Biochemist: A lone phenylalanine sits among the largely polar residues of this site, on the Peptidase M10 serralysin C-terminal domain-containing protein from Brevundimonas sp. Leaf363.

The target reads: MTGKASSDTFVFTSTADSTVADSDRITDLNDTSDKIDFRQIDGDVNTAGVQGFTIVDSFSGHAGELVLSYDAGTDITSLTVDVNGDGQADMLVRLNGEHESFDRFLFGGG

The starting nanobody reads: DVQLVESGGGLVQPGGSLRLSCAASESIFKDYDLAWYRQGPGEQRELVAVILAFGNIAYADSVKGRFTISRDNAKNMVYLLMSNLRPEDTAVYYCNRDDQYPWGQGTQVTVSS

Predicted complex (target, then binder):
Amino acid sequence: MTGKASSDTFVFTSTADSTVADSDRITDLNDTSDKIDFRQIDGDVNTAGVQGFTIVDSFSGHAGELVLSYDAGTDITSLTVDVNGDGQADMLVRLNGEHESFDRFLFGGG
Amino acid sequence: DVQLVESGGGLVQPGGSLRLSCAASESIFKDYDLAWYRQGPGEQRELVAVILAFGNIAYADSVKGRFTISRDNAKNMVYLLMSNLRPEDTAVYYCNRDDQYPWGQGTQVTVSS
């Protein structure tokens, strides 16, 4: 019997940890065992405190949205967030493989 | 085997504008991500703007409000409209699907008096 020693938690402490210009890449994200930890990232910079995120299909112009967008041509999923409500990404993380259904996030605000 | 060809670079004064073009082969899927990158002298290549398959757009902080990425799916073209150019925007600009793919020739943008 093997334990879950290969489970990983990928921690991001601010949007600056993985900017659009210089984004991080997770090459081996496992949808069943790994987590992505955004607890230190405020999902809405216009509201006092730390807010979490809602996973959505596309940005609507509301702060606190997270989009996973898979490109089958490159086999890469792009994770983007909007923290100020302008409908543009404030952070970008590249995930190798198809991860549009990934939901093992840890969010702040609660 | 997908080819991307950049064009539209040139010499421009600070405060000026340029529009870069990226022509993709007819075999590229219309809903693929396409991005502009740049590499200045002695710098690492950085992503400047990306238009994702479902239309979400991301910009580097250094170009937000000055650059606009757009796509014409019927022509398999992606554009980068650069406004209010600064000397630090001087770079070779590349169009690519992702940084794991081979780079094209690029197009030089030089912002100087």

Structural biologist: Every structure and binding effect here is a computed estimate awaiting experimental confirmation. Numbering runs sequentially along each chain, without an antibody scheme. Replaced residues are always the nanobody's, and the partners they touch are the target's.

Biochemist: Take valine in place of Ala53, which grazes Ser69 from CDR2. Is it predicted to strengthen or weaken binding?

Structural biologist: To weaken it greatly. No reliable pose emerges, and so faint an original contact doesn't explain why.

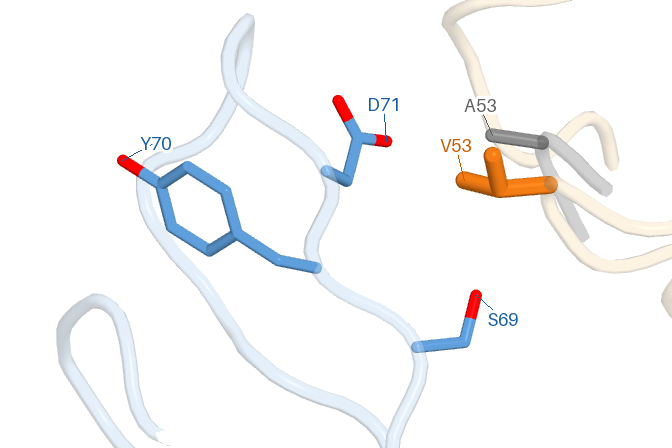
Valine in place of Ala53 near target Ser69, Tyr70 and Asp71, with the old side chain gray, the new orange and target residues blue. Dashes in these pictures mark polar contacts in a single prediction; the text follows the consensus of the predictions, so the two can differ.

Biochemist: In CDR3, Gln100 hydrogen-bonds to Arg25 and rests against it. Does tryptophan in its place bring stronger binding?

Structural biologist: No, predicted binding falls sharply, and the docking becomes uncertain. The large ring may fit poorly here.

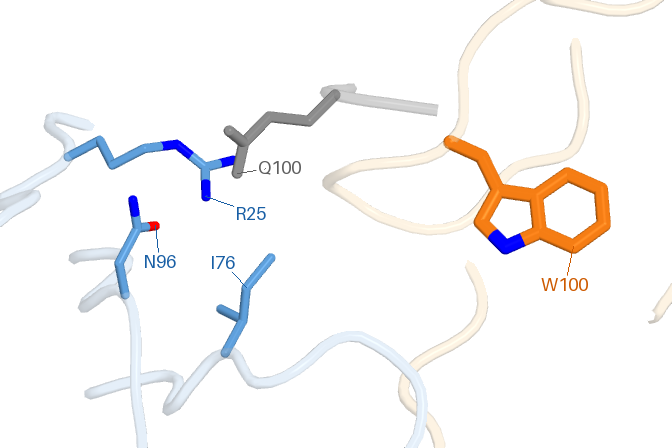
Tryptophan in place of Gln100, overlaid on the baseline pose, near target Arg25 and Ile76.

Biochemist: Now valine in place of both Ala53 and Asn56, with asparagine in place of Asp98. Asn56, in CDR2, brushes Asp57, Ser58, Phe59 and Val67; Asp98, in CDR3, salt-bridges Arg25 and Arg94 and touches Ile76. Does binding go down?

Structural biologist: No, it stays about level in the prediction. Val53 meets Asp71, Val56 lies against Phe59, Val67 and Thr80, and Asn98 hydrogen-bonds to Thr74 and Arg94. New packing may offset lost salt bridges, including nanobody Asp99's to Arg25. The starting design remains the baseline.

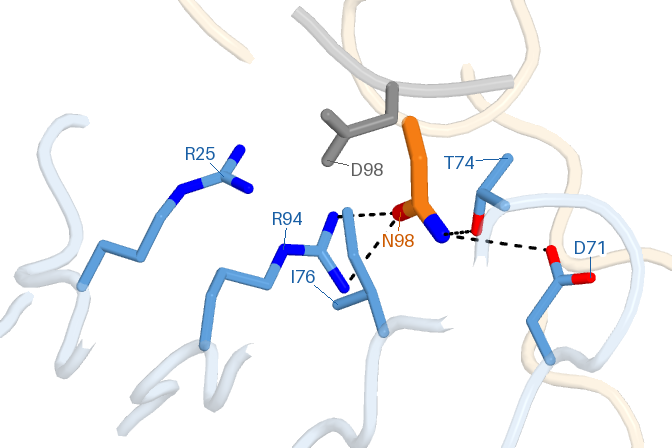
Asparagine in place of Asp98 near target Arg25, Thr74 and Arg94.

Biochemist: Leu52, in CDR2, leans on Ser78. Is threonine in its place an upgrade or a downgrade?

Structural biologist: A large predicted downgrade, without a trustworthy pose. Shorter, more polar threonine probably covers that strand less well.

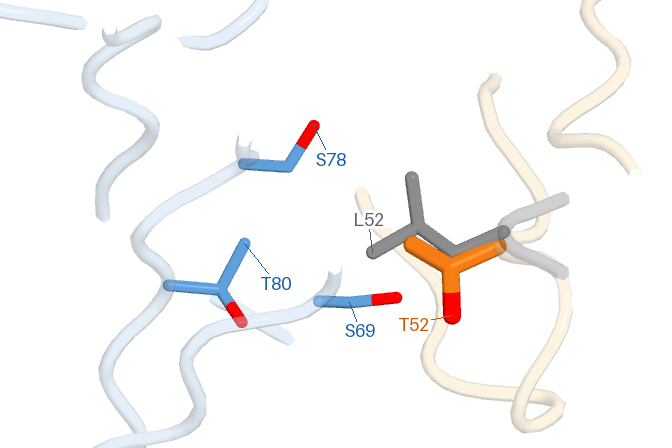
Threonine in place of Leu52 near target Ser69, Ser78 and Thr80.

Biochemist: In CDR1, Tyr32 contacts Asp71 and Gly73, while Asp33 makes a backbone hydrogen bond to Asp71 despite their like charges. How would methionine in place of Tyr32, proline in place of Asp33 and valine in place of Asn56 fare?

Structural biologist: Likely worse than the baseline, with the pose unresolved. Proline lacks an amide hydrogen and could disturb that backbone bond, but it isn't tested alone.

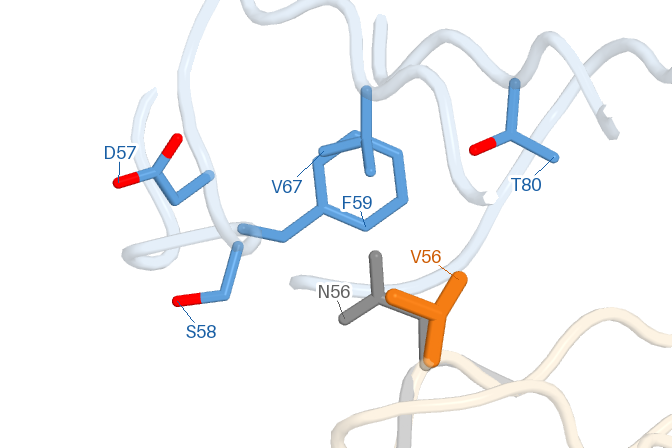
Valine in place of Asn56 near target Phe59, Val67 and Thr80.

Biochemist: In CDR2, Ala58 touches Val20 and Tyr59 touches Gln88. Would leucine in place of Ala58, valine in place of Tyr59 and glutamine in place of Asp98 leave binding unaffected?

Structural biologist: No, it is expected to drop steeply. No convincing complex forms, so the blame can't be apportioned.

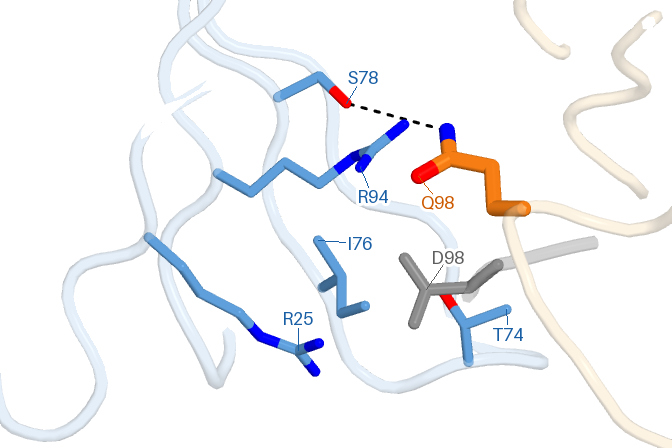
Glutamine in place of Asp98 near target Arg25, Ile76 and Arg94.

Biochemist: Tyr101, in CDR3, hydrogen-bonds to Gly73's backbone and touches Thr74. Does leucine in its place, with tryptophan in place of both Asn56 and Ala58, strengthen or weaken binding?

Structural biologist: It is predicted to weaken it severely, leaving placement uncertain. Two bulky rings may overcrowd CDR2.

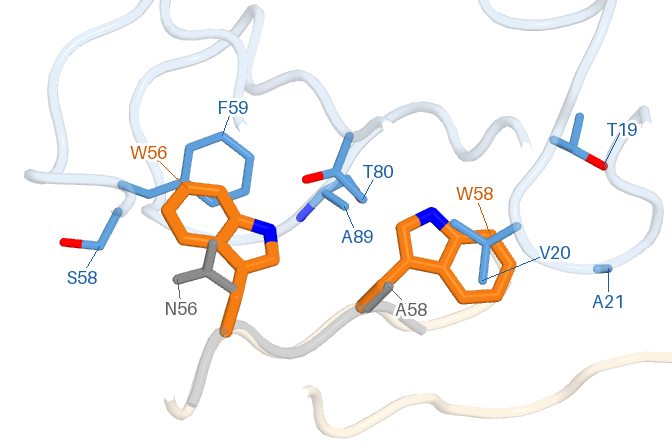
Tryptophan in place of Asn56 and Ala58, overlaid on the baseline pose, near target Val20, Phe59 and Thr80.

Biochemist: Arg97, in CDR3, rests on Thr74. Does serine in its place, with isoleucine in place of Asn56 and threonine in place of Tyr59, bring stronger binding?

Structural biologist: No, modelled binding weakens. Ile56 reaches Phe59 and Val67, and Thr59 hydrogen-bonds to Gln88, but Ser97 has no lasting contact. The nanobody's Asp99 and Tyr101 also lose their polar links, so a loosened CDR3 may outweigh the gains.

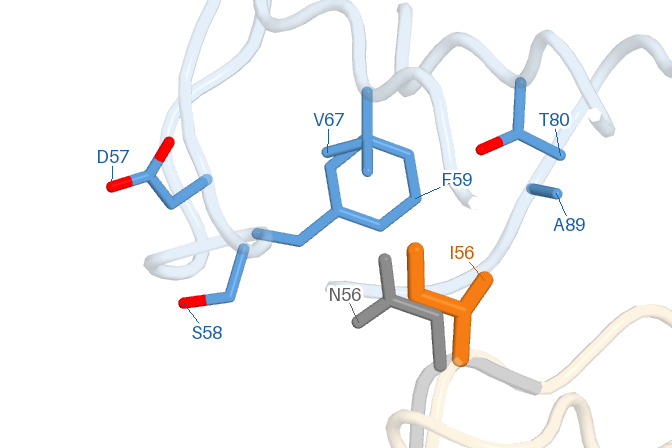
Isoleucine in place of Asn56 near target Phe59 and Val67.

Biochemist: Consider arginine in place of Tyr32, phenylalanine in place of Asp33 and threonine in place of Tyr101, which contact the stretch from Asp71 to Thr74. Does binding go down?

Structural biologist: Yes, far down in the prediction, with no dependable pose. Removing the like charge near Asp71 apparently isn't enough in this combination.

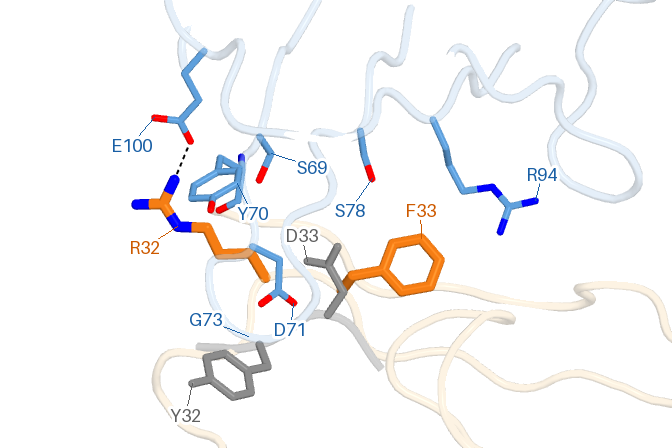
Arginine in place of Tyr32 and phenylalanine in place of Asp33 near target Asp71 and Gly73.

Biochemist: Next come leucine in place of Tyr59, beside Gln88, with glutamate in place of Asp98 and tryptophan in place of Gln100, both beside Arg25. Upgrade or downgrade?

Structural biologist: A steep computed downgrade, and the docking is doubtful. Glutamate preserves the charge, but Trp100, already damaging alone, could account for this.

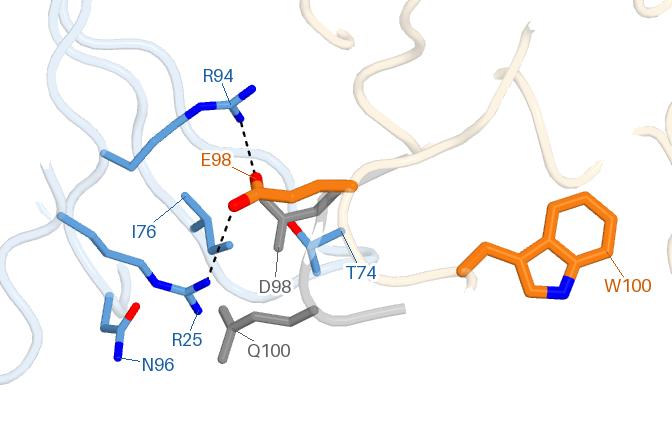
Glutamate in place of Asp98 and tryptophan in place of Gln100 near target Arg25 and Arg94.

Biochemist: How would a mutant fare with asparagine in place of Tyr32, leucine in place of Tyr59 and glycine in place of Asp98, which contact Asp71, Gln88 and the arginines respectively?

Structural biologist: Likely far worse, with no settled pose. Shrinking all three side chains may strip away too much contact surface.

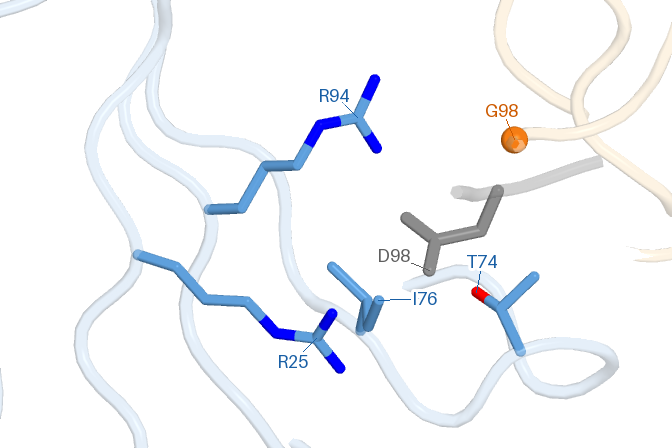
Glycine in place of Asp98 near target Arg25, Ile76 and Arg94.

Biochemist: Ile57, in CDR2, skims Gln88 and Ala89. Would tyrosine in its place, histidine in place of Arg97 and glutamine in place of Asp98 leave binding unaffected?

Structural biologist: No, a large drop is predicted. Without a credible pose, the cause stays unclear.

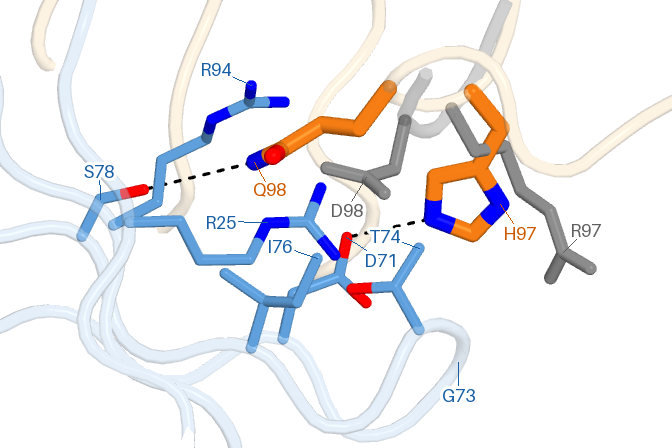
Glutamine in place of Asp98 and histidine in place of Arg97 near target Arg25, Thr74 and Arg94.

Biochemist: Phe54, in CDR2, only brushes Ser69, Tyr70 and Glu100. Does lysine in its place strengthen or weaken binding?

Structural biologist: It is predicted to strengthen it greatly, and this becomes the baseline. Lys54 salt-bridges Asp57, hydrogen-bonds to Leu68's backbone, makes a backbone hydrogen bond with Ser69 and lies along both strand residues. Nearby, the nanobody's Leu52, Ala53 and Asn56 gain contacts. A flexible, positive side chain probably suits these acidic surroundings better than a ring.

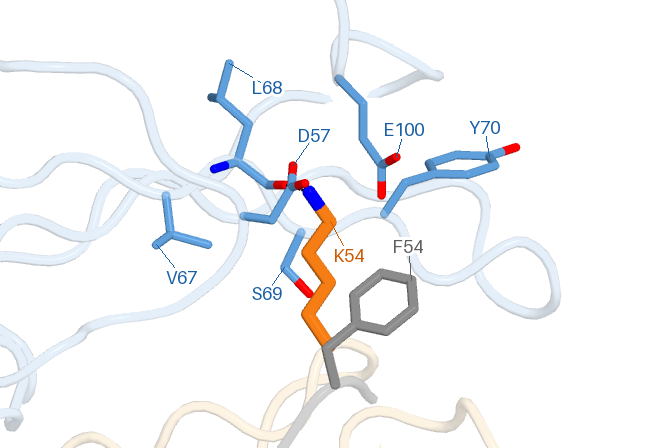
Lysine in place of Phe54 near target Asp57, Leu68, Ser69 and Glu100.

Biochemist: Ala53 now makes a backbone hydrogen bond to Ser69 and touches Asp71. Does valine in its place bring stronger binding?

Structural biologist: No, predicted binding roughly matches the baseline, so alanine stays. Val53 keeps those contacts and adds Tyr70, but the framework's Leu47 and Ala60 lose Ala21. Valine's effect seems to depend on the surrounding sequence.

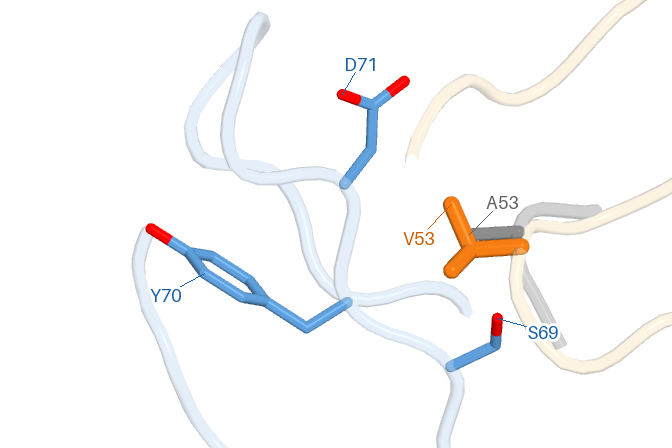
Valine in place of Ala53 near target Ser69, Tyr70 and Asp71.

Biochemist: Here Asn56 touches Phe59 and hydrogen-bonds to Thr80, Ala58 touches Val20, and Asp98 salt-bridges Arg25 and touches Ile76. With valine in place of Asn56, proline in place of Ala58 and asparagine in place of Asp98, does binding go down?

Structural biologist: No, predicted binding goes up, and all three carry forward. Val56 nestles against Phe59, Val67 and Thr80; Pro58 meets Val20 and Ala89; Asn98 hydrogen-bonds to Thr74 and Arg94. The nanobody's Lys54 adds a salt bridge to Glu100. Better nonpolar packing may help, though no replacement can be credited alone.

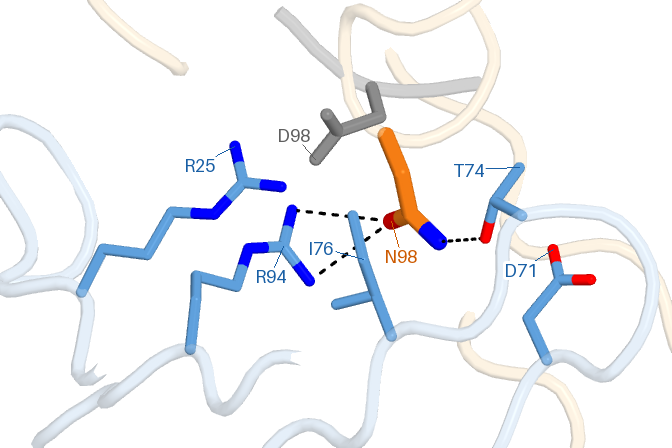
Asparagine in place of Asp98 near target Thr74, Ile76 and Arg94.

Biochemist: Gln100 now rests on Thr74 and Ile76. Is tyrosine in its place, with tyrosine in place of Val56 and glutamine in place of Asn98, an upgrade or a downgrade?

Structural biologist: A large predicted downgrade. Tyr56 hydrogen-bonds to the backbone from Asp57 to Phe59, Gln98 keeps the bond to Arg94 but loses that to Thr74, and Tyr100 meets Gly73 and Thr74. The nanobody's Lys54 loses its salt bridges, perhaps displaced by the added bulk.

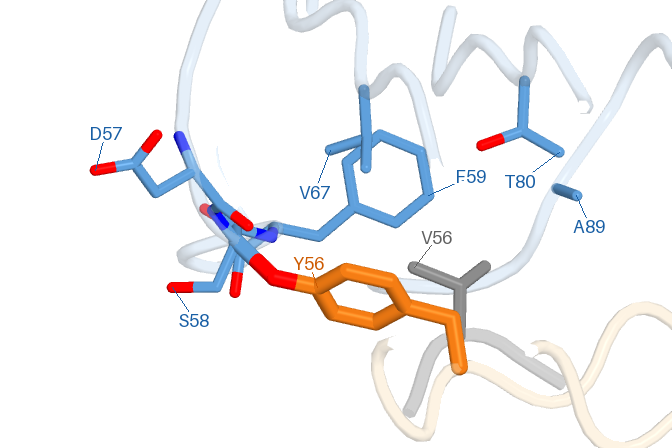
Tyrosine in place of Val56 near target Asp57, Ser58, Phe59 and Val67.

Biochemist: Which design is best overall?

Structural biologist: The one with Lys54, Val56, Pro58 and Asn98. It is predicted to bind far better than the start, with a confidently modelled interface.

Its sequence is: DVQLVESGGGLVQPGGSLRLSCAASESIFKDYDLAWYRQGPGEQRELVAVILAKGVIPYADSVKGRFTISRDNAKNMVYLLMSNLRPEDTAVYYCNRNDQYPWGQGTQVTVSS

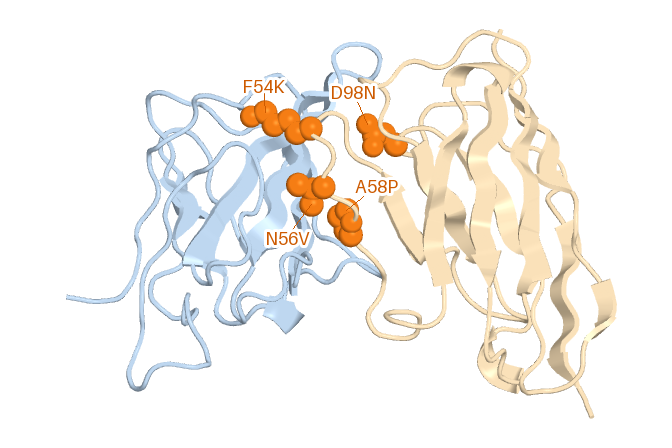
The final complex, with the target pale blue, the nanobody pale orange and side chains differing from the start as orange spheres.

Biochemist: What does this target want from a binder?

Structural biologist: The predictions most clearly favor lysine at nanobody position 54, reaching target Asp57 and Glu100, with leucine kept at 52 against Ser69 and Ser78. As a set, they favor compact nonpolar residues at 56 and 58, facing target Phe59 and Val20, and asparagine at 98, facing Thr74 and Arg94.

The modelled interface also keeps salt bridges from nanobody Arg97, Asp99 and Lys64 to target Asp71, Arg25 and Asp90 respectively, and backbone hydrogen bonds from nanobody Asp33, Leu47 and Ala53.

The predictions disfavor threonine at 52 and tryptophan at 100, and valine at 53 offers no gain. Large aromatics at 56 or 58, glutamine at 98 and replacements at 32, 33, 59, 97 or 101 also accompany predicted losses, though only in combinations.